# Side-chain changes in a minibinder against a Marinobacter plasmid stabilization system protein

The target is a plasmid stabilization system protein from Marinobacter.

Target sequence: MHPLWKVEFSQKASSDFDDIILHTAENFGQHQAERYSRLIANCIKELSEYGPLHPLARNRPELIACAQSMRIQRQGQRAKHIVFFTAVTAPTTQKILILRLLHESMDFGEHL

Starting binder sequence: MSEKEIFVLKFKIGLYLALGIPVGKKFVKLLMRYSDATEEERRRLRELMEEYERSGDKDEVSERILAVLRKVLEREQ

Folding the sequences together gives this model.
């Protein structure tokens, strides 16, 4: 089965991922970085299957028009990072653009 | 390329594999240079990248590239 929505990462989101992995490896070890990277990937894969109507997606128009967020979590256990994304629909394309991966402690408006 | 950049490269490729995002030619070349890929795996990847460029069914060739990359990455963990 192929995903319903194509996923793309912005340049900033790609850098966010790098920073998260490095920080996790430095503070918690390489095994935890591997586990956390898989968690992030699984959550975004689920997002690609549901699209912008994902049950955990929240509209964030106060930050950017058409932006949404989704917290990274496993079986209801909240992780520290939140995915910010937008859905792009064209006649032949459905796409999720990942805008940022931000730690919950950050001021989202300053980083979007 | 620094050790931190090489470390992150492997995780980035893993992320793209998990999400079905095409891995760019640049990343494949960097992985071949900085990983424990065997000479046979490197040869296979070069052949597949050439096939990718000329293929009318790029999704099928991309899946074959991803399979080799996944095998290399899983062995290094």

Nothing here is measured at the bench: all structures and effects on binding are computed predictions.

## Candidate 1

What does K12A/L19F, in the binder's first helix, do to the starting design?

Prediction: The pair is strongly deleterious in the model. Binder K12 originally hydrogen-bonds to target S14, lies against F17 and forms a salt bridge with D18, while binder L19 nestles among target F9, I44 and K45. The variant has no reliable placement. Lost polar contacts or crowding by the new ring could be responsible, but the two changes cannot be separated. The starting design remains the current lead.

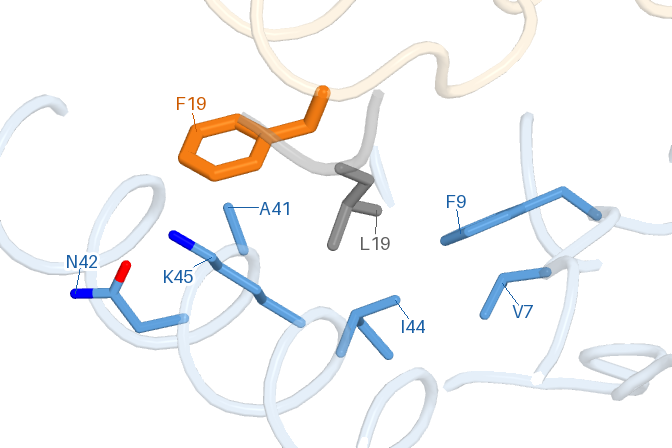
L19F near target F9, I44 and K45, with the old side chain gray, the new one orange and target residues blue. Each close-up shows one of several predicted models, with close polar atoms joined by dashes; the text goes by what most predictions agree on, which may be fewer bonds.

## Candidate 2

How does L15K, in the same helix, fare?

Prediction: The modelled interface deteriorates sharply. Binder L15 sits against a nonpolar patch made of target F9, F17 and A41. With lysine there, no dependable binding arrangement emerges, probably because burying a charge among these residues is costly.

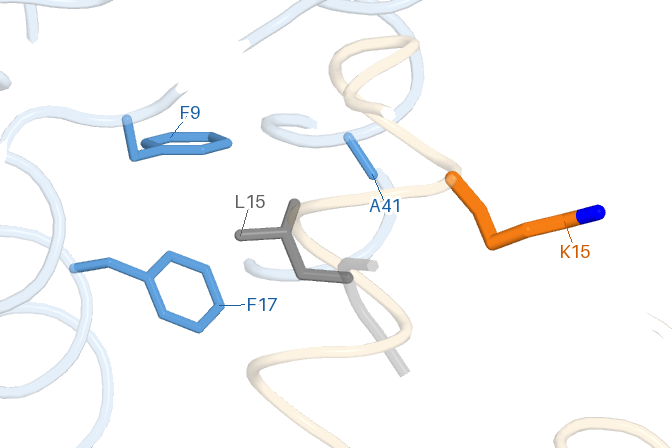
L15K, laid onto the earlier design's pose, with target F9, F17 and A41.

## Candidate 3

What follows from K12N alone?

Prediction: A large loss is predicted. Asparagine is shorter than lysine and uncharged, so it cannot keep the salt bridge to target D18. This design may depend on that pairing, though the variant's placement is too uncertain to show what the asparagine touches.

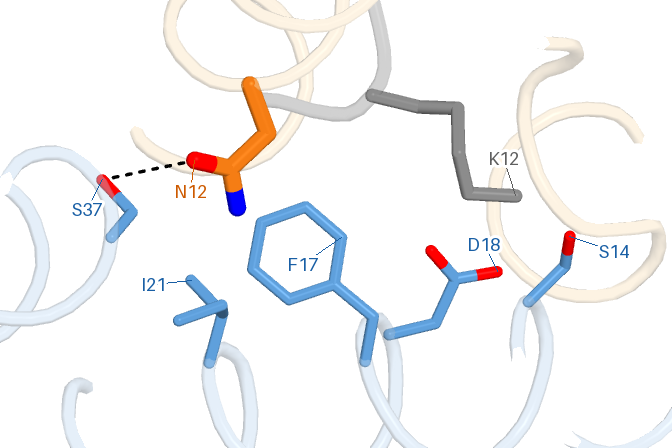
K12N with target S14, F17, D18, I21 and S37.

## Candidate 4

What is the effect of K4L, near the start of the first helix?

Prediction: It is predicted to be strongly deleterious. Binder K4 rests on target L22 and forms a salt bridge with target E26. Leucine offers only nonpolar contact, and the variant cannot be positioned with confidence, suggesting that the charge pair helps hold the starting design in place.

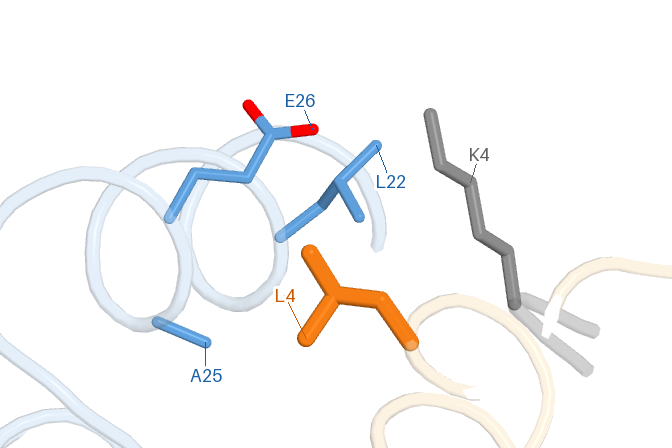
K4L beside target L22, A25 and E26.

## Candidate 5

How does the interface respond to F11L, midway along the first helix?

Prediction: The modelled interface improves. Binder F11 contacts target F17, I21, A33, E34 and S37, whereas leucine keeps only E34 and S37. Meanwhile, binder F7 gains target I21, A33 and E34. The smaller side chain may let this neighbouring ring settle against the target helix. This candidate becomes the current lead.

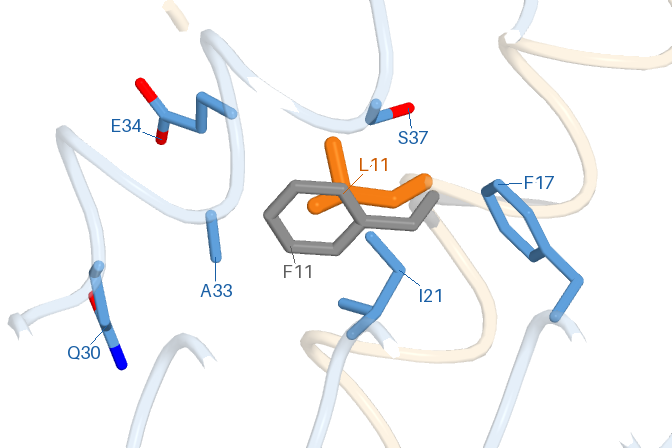
F11L among target F17, I21, A33, E34 and S37.

## Candidate 6

With F11L in place, what does K12N do?

Prediction: The predicted loss is large. Binder N12 still touches target F17 and hydrogen-bonds to target D18, but the salt bridge is gone, as is the hydrogen bond to target S14. In this setting, a neutral amide seems a poor replacement for lysine's two polar links.

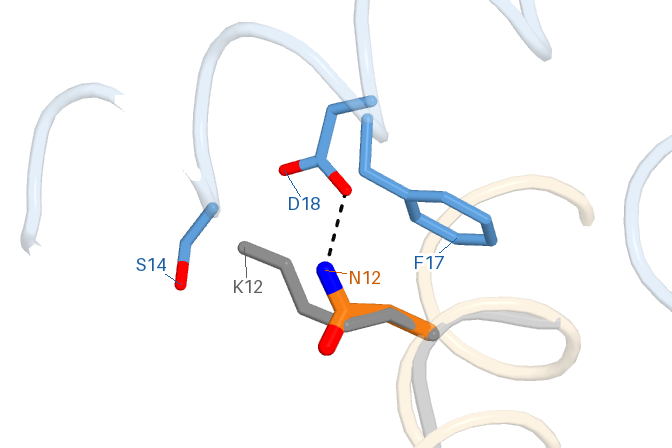
K12N facing target S14, F17 and D18.

## Candidate 7

What happens with Y16L/D59L, in the first and fourth helices?

Prediction: The pair is predicted to be neutral. Binder Y16 gives up its contact with target F9 and its hydrogen bond to S14, and binder D59 loses its salt bridge to target K6. Neither leucine steadily touches the target. The contacts do not explain why these losses are tolerated. The current lead stands.

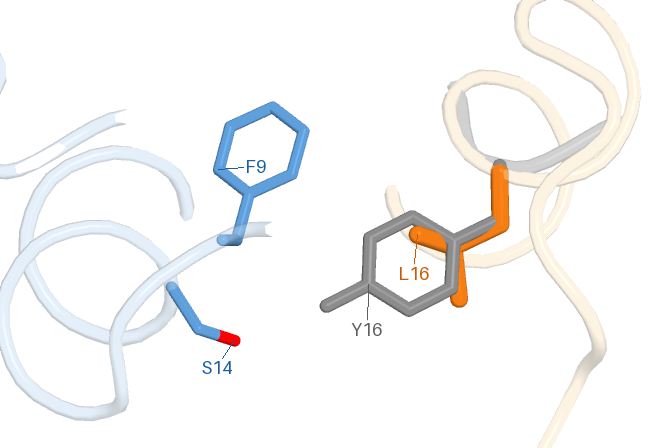
Y16L with target F9 and S14.

## Candidate 8

How does F7L/V72A, also in the first and fourth helices, compare with the current lead?

Prediction: The modelled interface deteriorates. Binder F7 spans target I21, A25, Q30, A33 and E34, while leucine reaches only Q30. Binder K4, V8 and L11 pick up target A25, I21 and A33 respectively, but K4 loses its salt bridge to target E26. Binder position 72 has no steady target contact either way, so the missing ring is the likelier cause, although it is not tested alone.

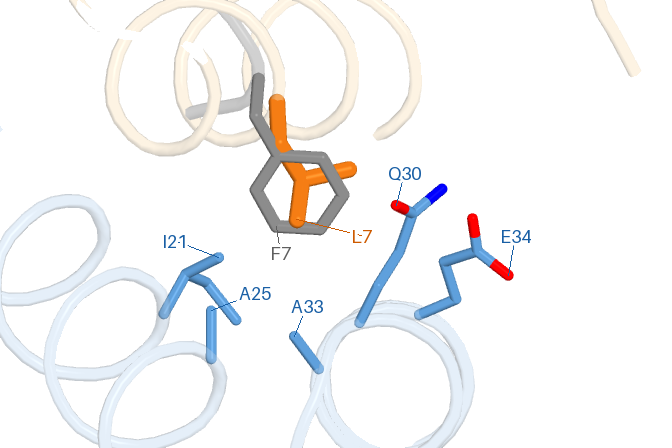
F7L against target I21, A25, Q30, A33 and E34.

## Candidate 9

What does D59E do to the fourth helix's share of the interface?

Prediction: The modelled result is essentially unchanged. Glutamate forms a salt bridge with target K6 just as aspartate does, the flexible lysine presumably accommodating the extra length. The current lead keeps D59.

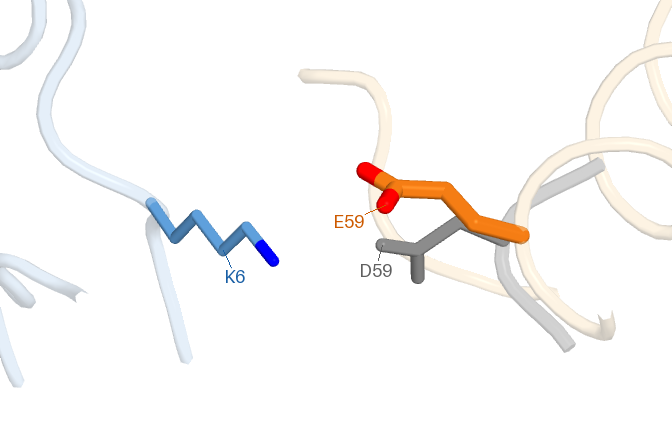
D59E next to target K6.

## Candidate 10

What comes of I21A, in the loop after the binder's first helix?

Prediction: It is predicted to be beneficial. Binder I21 lies against V7 and F9 of the target strand, and alanine retains only F9 in this model. A small side chain may let the loop sit more comfortably, though the contacts alone do not explain the gain. I21A joins F11L in the current lead.

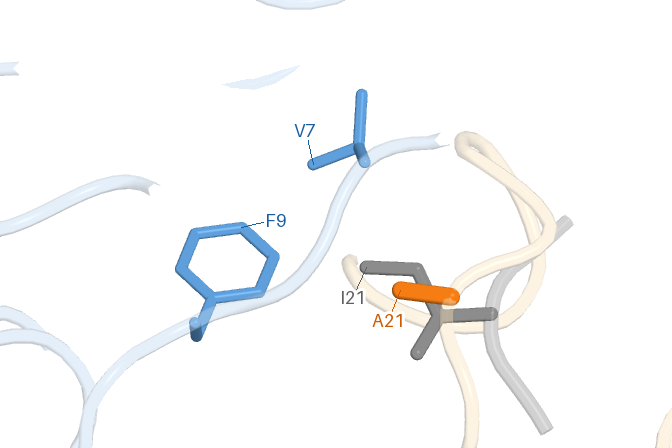
Binder I21A alongside target V7 and F9.

## Candidate 11

How does the current lead respond to Y16I?

Prediction: Its modelled interface deteriorates severely. Isoleucine keeps neither the tyrosine's contact with target F9 nor its hydrogen bond to S14, and binder A21 also leaves target F9. Since Y16L/D59L is neutral, losing tyrosine cannot be the whole explanation. Perhaps beta-branched isoleucine fits the helix poorly, or the ring matters more once binder position 21 is small.

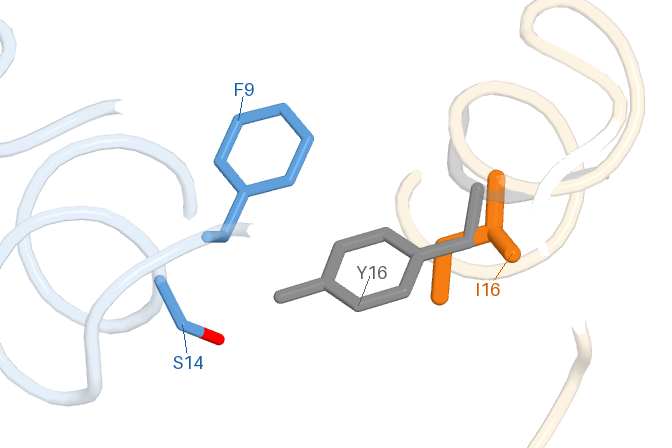
Y16I near target F9 and S14.

## Candidate 12

What is expected from A18D, near the end of the binder's first helix?

Prediction: A gain is predicted. Binder A18 only grazes target A41. Aspartate grazes both A41 and K45, and binder V8 gains contact with target I21. Attraction to the positive target K45 may help, although no salt bridge appears. The change is carried into the current lead.

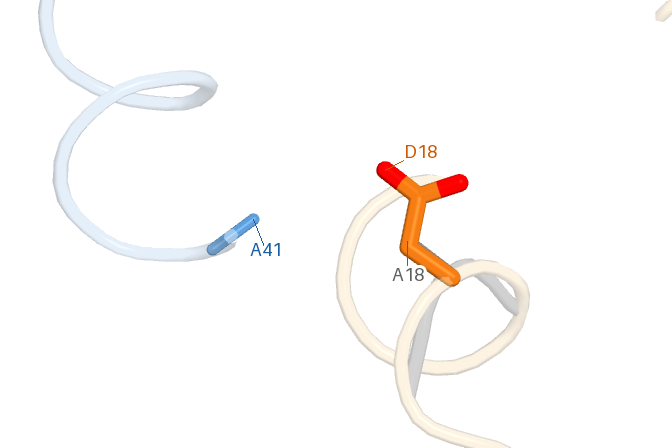
Binder A18D beside target A41.

## Candidate 13

What results from K12R/L19Y?

Prediction: The pair brings a large predicted loss. In the current lead, binder K12 engages target S14, F17 and D18, and binder L19 fits among target V7, F9, I44 and K45. The variant yields no trustworthy pose. Arginine preserves the charge, and both candidates with a ring at binder position 19 fare badly, which suggests crowding. Both also alter position 12, however, so the cause stays open.

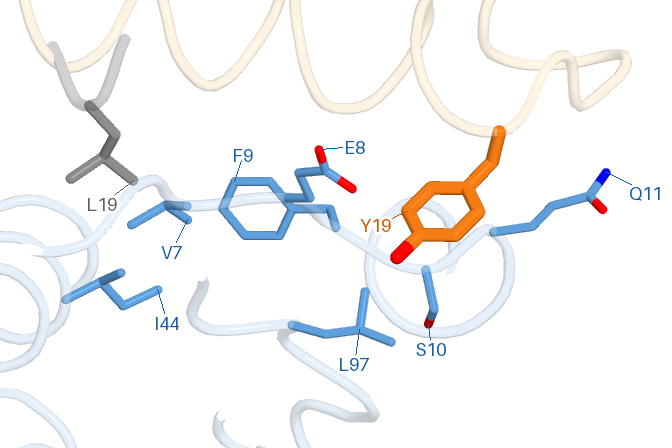
L19Y, laid onto the earlier design's pose, with target residues including V7, F9 and I44.

## Candidate 14

How does K12N/G24P, spanning the first helix and the following loop, turn out?

Prediction: The modelled interface improves. Binder N12 touches target F17 and D18, with a hydrogen bond to D18 replacing the salt bridge. The bond to target S14 is lost, but binder P24 brushes that residue, whereas glycine has no steady contact. Binder L11 gains target I21 and A33, binder K4 shifts from target L22 to A25, and binder F7 releases target A25 and A33.

Proline may stiffen the loop in a way that accommodates asparagine, which is strongly deleterious in earlier models. Yet G24P is not tested alone, and I21A and A18D are now present too. Both changes enter the current lead.

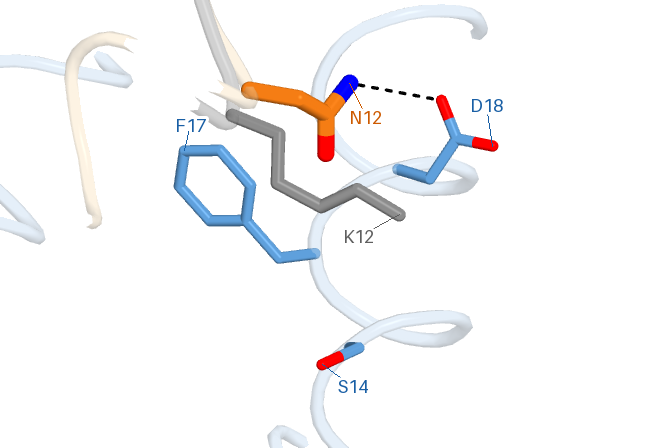
K12N with target S14, F17 and D18.

## Candidate 15

Where does K4R leave the design?

Prediction: It is predicted to be neutral. Lysine and arginine both lie against target A25 and E26, neither forming a salt bridge here, so one long positive side chain seems to serve as well as the other. The current lead retains K4.

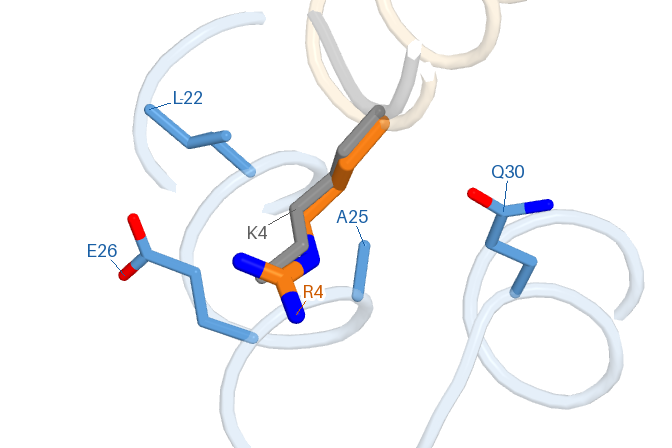
K4R among target L22, A25, E26 and Q30.

## Candidate 16

What does F27R, in the second helix, bring?

Prediction: It brings a predicted loss. Binder F27 rests against target D18, whereas arginine forms a salt bridge with it and a hydrogen bond to target S14. Binder F7 gains target A33 and E34, and binder V8 gains target D18, but binder L11 loses target I21 and A33, and binder K4 loses target A25. The new polar links may not repay the shifted packing and the cost of stripping water from arginine.

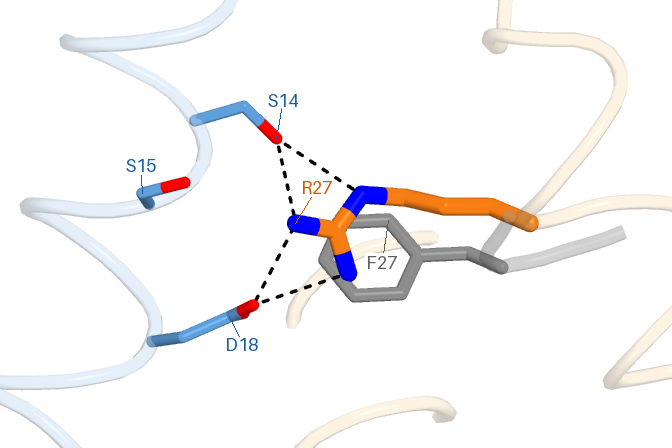
F27R facing target S14, S15 and D18.

## Candidate 17

How does D59Q affect the current lead?

Prediction: The modelled interface holds about level. Glutamine still touches target K6, giving up the salt bridge but also removing a negative charge near target E8. The two effects may cancel, and the change is not kept.

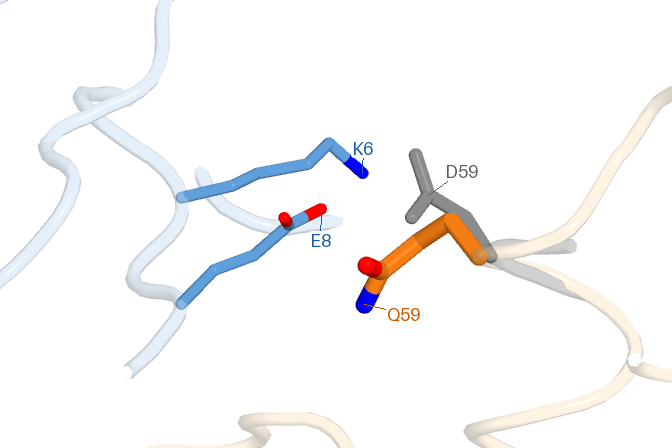
D59Q with target K6 and E8.

## Candidate 18

What does K4L do in the current lead?

Prediction: Here it is predicted to be neutral. Leucine keeps contact with target A25 and E26 and adds Q30, while the backbone of binder G20 gains a hydrogen bond to target K6. Unlike in the starting design, binder K4 has no salt bridge to lose, which may explain the tolerance. The current lead is unchanged.

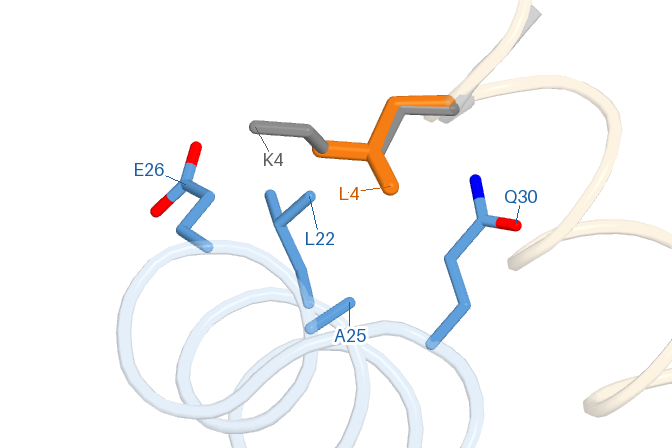
K4L near target L22, A25, E26 and Q30.

## What this target wants from a binder

The best design overall is candidate 14, carrying F11L/K12N/A18D/I21A/G24P. It shows a large predicted gain over the start, and its interface is modelled with confidence.

Final binder sequence: MSEKEIFVLKLNIGLYLDLGAPVPKKFVKLLMRYSDATEEERRRLRELMEEYERSGDKDEVSERILAVLRKVLEREQ

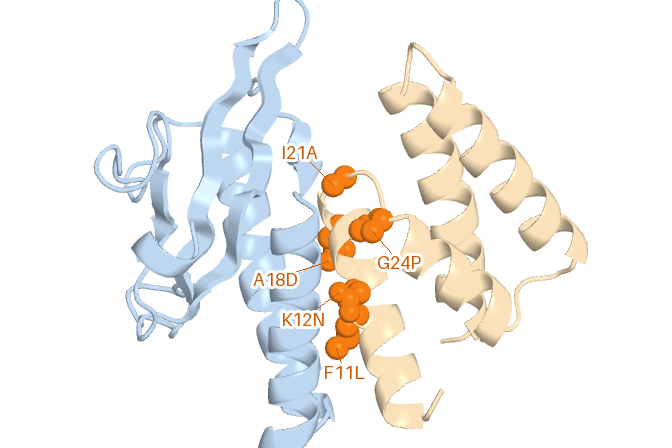
The whole final complex, with the target pale blue, the binder pale orange and side chains that differ from the start as orange spheres.

The predictions favor a nonpolar face on the binder's first helix. Binder L15 and L19 cover the target patch around F9, F17, A41 and I44, while binder F7, V8 and L11 meet the target helices around I21, L22, Q30 and A33. Leucine is preferred to phenylalanine at binder position 11, and the rings at 7, 16 and 27 appear worth keeping.

Binder position 12 favors a polar partner for target D18: lysine in the earlier designs, or asparagine alongside P24 in the later one. The models also favor a small residue at binder position 21 and aspartate at 18. Position 59 is permissive, and position 4 accepts arginine or leucine in the final design, where its salt bridge is absent.

The predictions argue against lysine at binder position 15, isoleucine at 16, arginine at 27 and, less certainly, aromatic rings at 19. Because K12N and K4L fare differently as their surroundings change, each preference is best applied in the setting where it is predicted.